The target is a thioredoxin, a member of a family of small redox proteins. Its binding site spans several helices and an exposed strand, mixing hydrophobic patches with charged side chains.

Target sequence: MATIDVTEDTFEETVTGEGITLVDAWADWCGPCKRFAPVFEKASEEHTDATFAKLDTEANQGLAAALEIQSIPTLMVFRDGILVFREAGALPPAALEDLIKQVKDLDMDEVRRQVDEQNAQG

Starting nanobody sequence: EVQLVESGGGLVKPGGSLRLSCAASGFAVWAFPMAWFRQAPGKEREFVSKIEFNGSTNYADSVKGRFTISRDNAKNSLYLQMNSLRAEDTAVYYCARVEFYLLTPKYIWGQGTLVTVSS

All structures and binding effects described here are computed, not measured. Edits always name binder residues, and each mutant is built on and compared with the incumbent, the best design so far.

Y101Q replaces a CDR3 tyrosine that lies against target F85 and E87. The predicted effect on affinity is beneficial, and the mutant becomes the incumbent. Glutamine gives up target E87, keeps F85 and hydrogen-bonds to the backbone of R86. An exposed strand offers backbone groups to polar side chains, and this bond probably outweighs the lost packing.

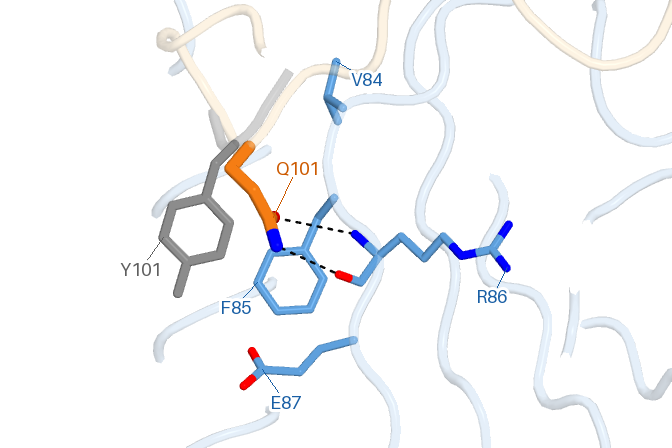
Y101Q, old side chain in gray and new in orange, with target V84, F85, R86 and E87 in blue. These views use one predicted model apiece and draw its polar contacts as dashes; the text counts only contacts that most of the models share.

F53R changes a CDR2 phenylalanine nestled against target F11, E12, V15 and T16. The mutant is predicted to bind far less strongly than the incumbent. No reliable bound arrangement emerges, plausibly because a charged, flexible side chain suits this partly hydrophobic patch poorly.

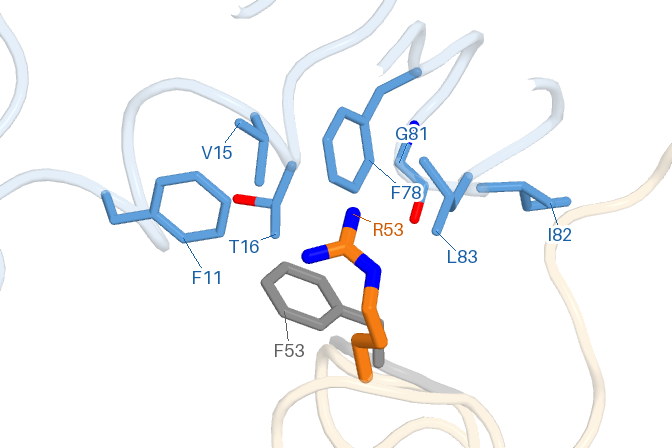
F53R, overlaid on the incumbent's pose, with target F11, V15, T16 and F78.

A28G trims a CDR1 alanine that touches target A66 and shares a backbone hydrogen bond with it. Taken on its own, the edit appears to favor binding in the model, and it is carried forward. The hydrogen bond survives while the packing goes. The contacts do not explain the gain, though glycine may let the loop adopt a more relaxed conformation.

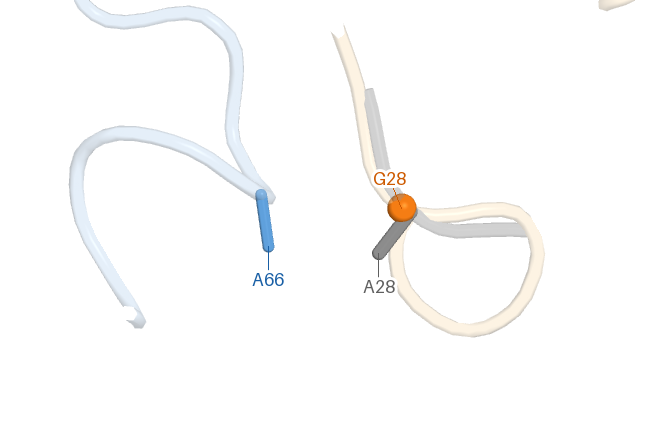
A28G with target A66.

G26E/F32I alters two CDR1 residues: G26 only grazes target A65 and E68, while F32 rests on target L67. The expected effect on affinity is strongly detrimental. The binder has no dependable placement on the target. Either an acid near target E68 or the loss of the aromatic ring could be responsible.

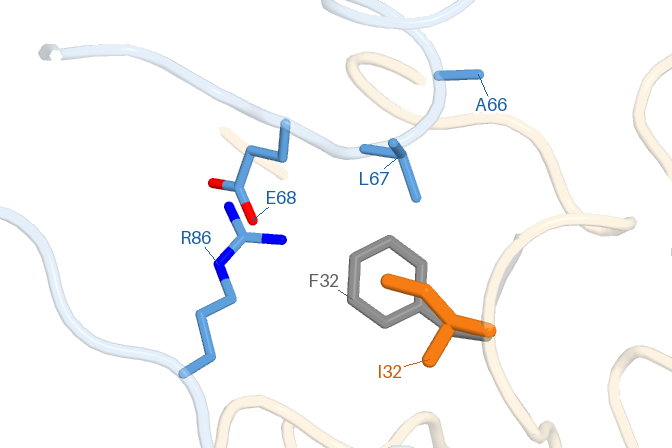
F32I, overlaid on the incumbent's pose, with target A66, L67, E68 and R86.

L103G/P105V edits CDR3, where L103 contacts target L106, E110 and V111, and P105 contacts target Q114. This mutant is predicted to bind more strongly than the incumbent and replaces it. V105 still meets target Q114, and the G103 backbone now hydrogen-bonds to that residue. Elsewhere, binder F32 gains contact with target R86, while binder A31 and L102 lose some packing. A more pliable loop may settle better, but neither edit can be credited alone.

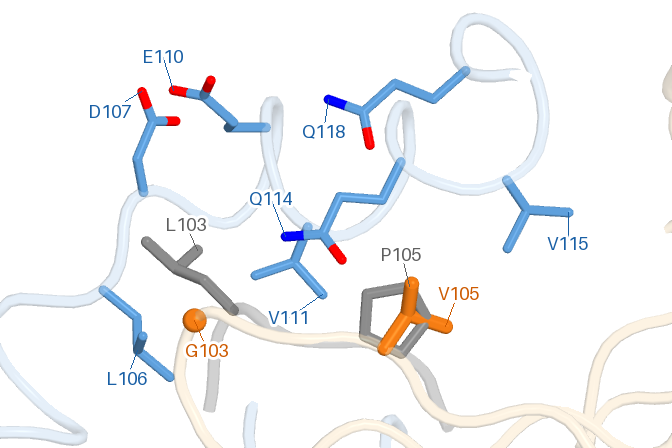
L103G/P105V with target L106, E110, V111 and Q114.

F100L shrinks a CDR3 phenylalanine seated among target I82, V111 and V115. By itself, it appears to disfavor modelled binding. Of those target residues, leucine reaches only V115, which suggests that a hydrophobic side chain must also be large enough to span the patch.

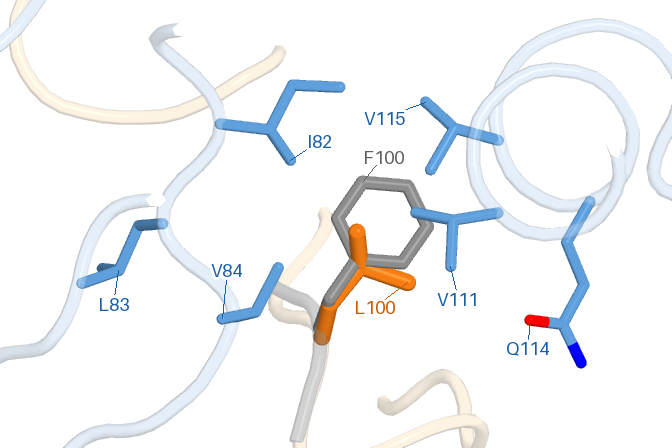
F100L with target I82, V111 and V115.

Q101W replaces the CDR3 glutamine that touches target F85 and bonds to the backbone of target R86. The computed effect on affinity is detrimental. Tryptophan lies against target F85 and E87, as the original tyrosine does, and likewise lacks the hydrogen bond. Aromatic packing seems only a partial substitute.

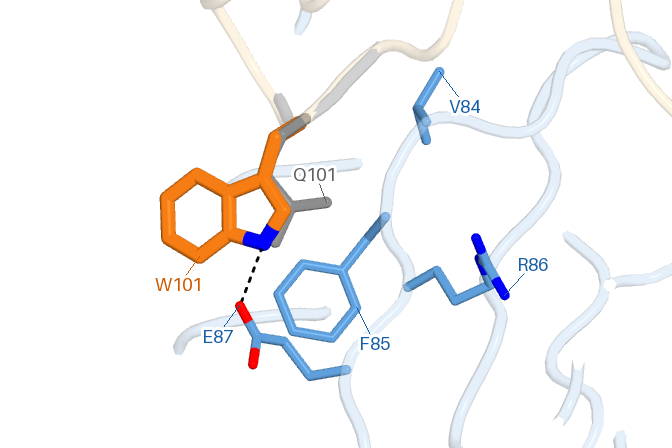
Q101W with target F85, R86 and E87.

F32I/Y107I removes two rings: CDR1 F32, which now contacts target L67 and R86, and CDR3 Y107, which contacts target A120. Predicted binding is far weaker than the incumbent's, and no convincing complex forms. Both mutants containing F32I fare badly, which casts suspicion on that edit without isolating it.

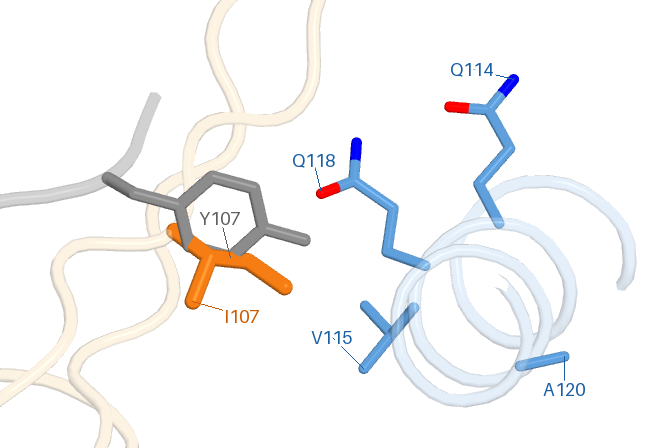
Y107I with target Q114, V115, Q118 and A120.

F32E/E99S puts an acid in place of the same CDR1 ring on target L67 and R86, and replaces CDR3 E99, which forms a salt bridge with target R86. Taken together, the edits are predicted to disfavor binding heavily. The bound geometry is uncertain. Lost packing, a charge beside a leucine and the missing salt bridge could all contribute.

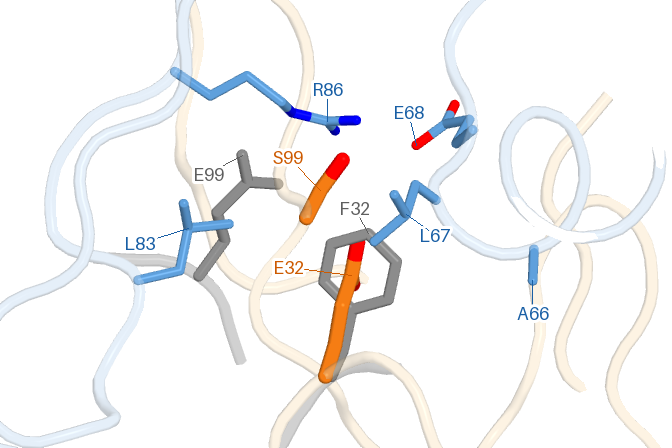
F32E/E99S, overlaid on the incumbent's pose, with target L67, E68 and R86.

Q101S shortens the glutamine that reaches target F85 and the R86 backbone. The expected effect on affinity is severely detrimental. Serine hardly meets the strand, and neighboring binder F100 shifts from target I82 and V115 toward V84. Polarity without sufficient length is apparently of little use here.

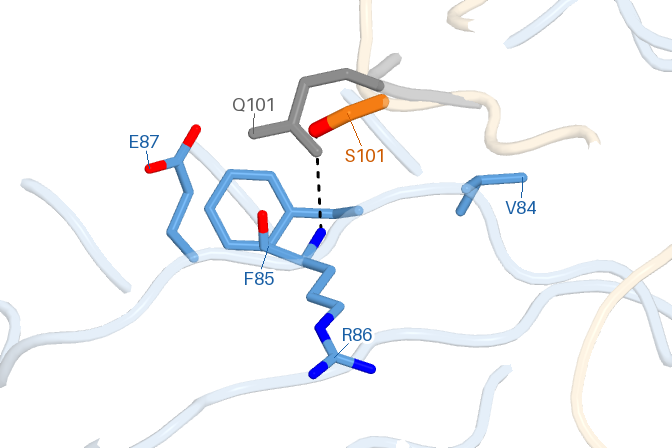
Q101S with target V84, F85, R86 and E87.

G26N/F100W changes the CDR1 glycine that skims target A65 and E68, along with the CDR3 ring on target I82, V111 and V115. The mutant is computed to bind much less strongly than the incumbent. N26 stays peripheral, while W100 contacts target V84, L106, V111 and Q114 and hydrogen-bonds to the last. Both position 100 and the binder's framework F37 lose target V115. The larger ring may unsettle the interface despite its new contacts, although G26N could share the blame.

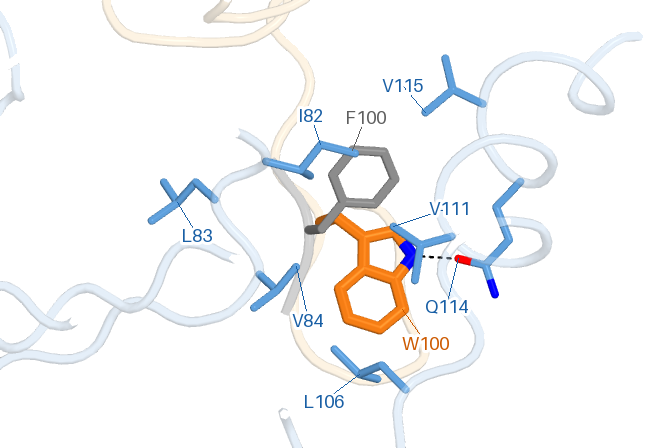
F100W with target V84, L106, V111, Q114 and V115.

G28L/R97H replaces the CDR1 glycine whose backbone bonds to target A66, and a CDR3 arginine that forms a salt bridge with target E68 while lying near the like-charged target R86. As a pair, the edits appear to disfavor binding sharply in the model. The binder finds no clear position. Leucine may crowd the loop, and the shorter, mostly neutral histidine is unlikely to sustain the salt bridge.

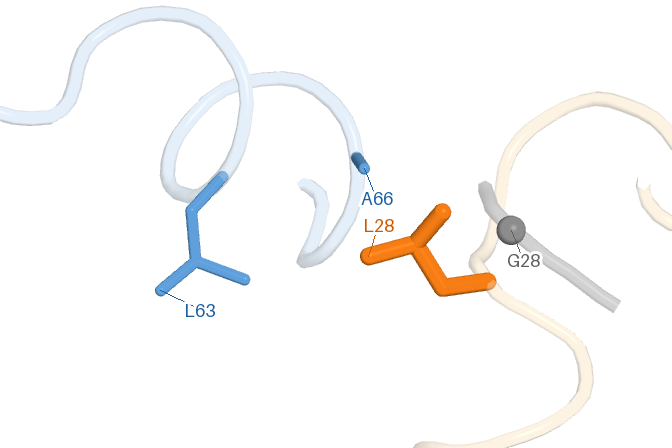
G28L with target L63 and A66.

Y107H swaps the CDR3 tyrosine on target A120 for a smaller, more polar ring. The predicted effect on affinity is strongly detrimental. Histidine still touches target A120, but the binder's framework F37 and F47 both lose target V115, and binder F32 loses target R86. Position 107 may therefore help to support the surrounding hydrophobic packing.

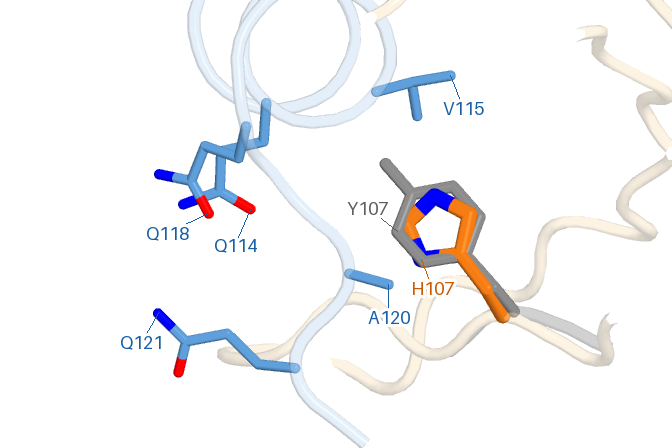
Y107H with target V115, Q118 and A120.

Q101L puts a nonpolar side chain where glutamine meets target F85 and the R86 backbone. The mutant is expected to bind far more weakly than the incumbent. Leucine merely brushes target V84 and R86. It offers neither glutamine's hydrogen bond nor an aromatic ring's packing, which probably explains the size of the loss.

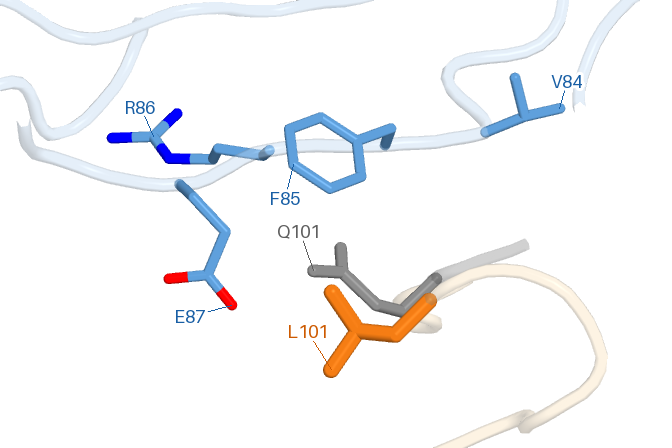
Q101L with target V84, F85, R86 and E87.

Y107L exchanges the tyrosine on target A120 for an aliphatic side chain. On its own, it appears about neutral for predicted binding, so the incumbent stays. Leucine contacts target Q118 instead, and binder R45 picks up target A120, perhaps making up the difference.

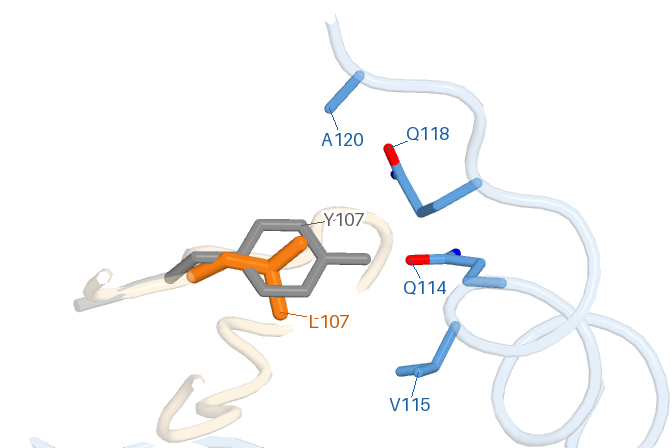
Y107L with target V115, Q118 and A120.

Y107F removes only the hydroxyl from that tyrosine on target A120. Essentially no effect on affinity is expected, and tyrosine is retained. Phenylalanine settles against target V115. The hydroxyl seems dispensable as long as a suitable hydrophobic group remains.

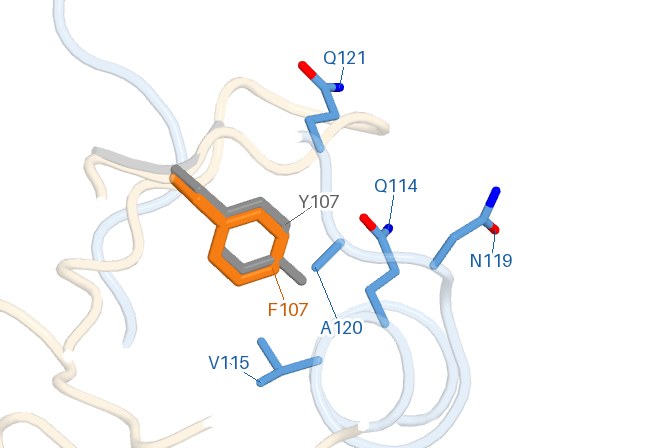
Y107F with target V115, N119 and A120.

R97Q neutralizes the CDR3 arginine that pairs with target E68 and sits near target R86. The mutant is predicted to bind less strongly than the incumbent. Glutamine keeps a hydrogen bond to target E68, while binder N58 loses its bond to target D116. The salt bridge is seemingly worth more than relief from the nearby positive charge.

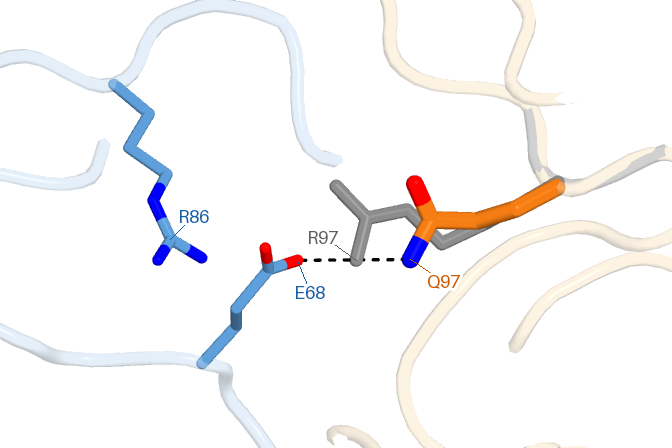
R97Q with target E68 and R86.

G28Y/F100W enlarges both the CDR1 glycine bonded to target A66 and the CDR3 phenylalanine on target I82, V111 and V115. Together, the edits appear to disfavor modelled binding greatly. No trustworthy structure of the complex results. Excess bulk at either position is a plausible cause, but the two cannot be separated.

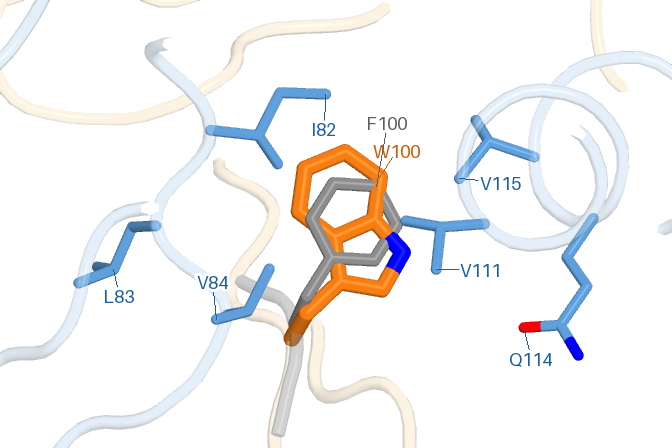
F100W with target I82, V84, V111 and V115.

The best design overall carries A28G/Y101Q/L103G/P105V. It is predicted to bind far better than the starting nanobody, through a well-defined interface.

Final sequence: EVQLVESGGGLVKPGGSLRLSCAASGFGVWAFPMAWFRQAPGKEREFVSKIEFNGSTNYADSVKGRFTISRDNAKNSLYLQMNSLRAEDTAVYYCARVEFQLGTVKYIWGQGTLVTVSS

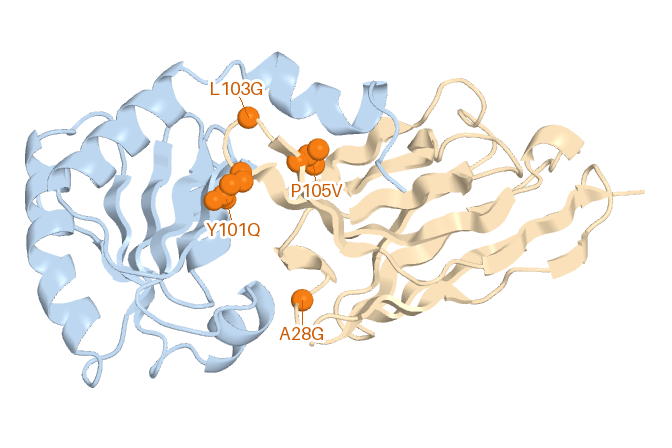
The final complex, with the target in pale blue, the binder in pale orange and the side chains that differ from the start as orange spheres.

Against this target, the predictions favor a CDR3 that hydrogen-bonds to the exposed strand, with binder Q101 reaching the backbone of target R86 and binder L102 pairing with target V84. They favor phenylalanine at binder position 53, on the helix around target F11 and V15, and at position 100, across target I82, V111 and V115. Binder R97 is best left to pair with target E68. Keeping binder F32 and E99 beside target R86 also looks wise, though that evidence comes from paired edits. Glycine suits binder position 28, G103 with V105 suits CDR3, and position 107 accepts tyrosine, phenylalanine or leucine.

In the binder, the predictions argue against arginine at 53, glutamine at 97, leucine at 100 and histidine at 107. At 101, aromatic rings fall short of glutamine, and serine or leucine falls much further. Bulky residues at 28 and tryptophan at 100 also look risky, although each appears only alongside another edit.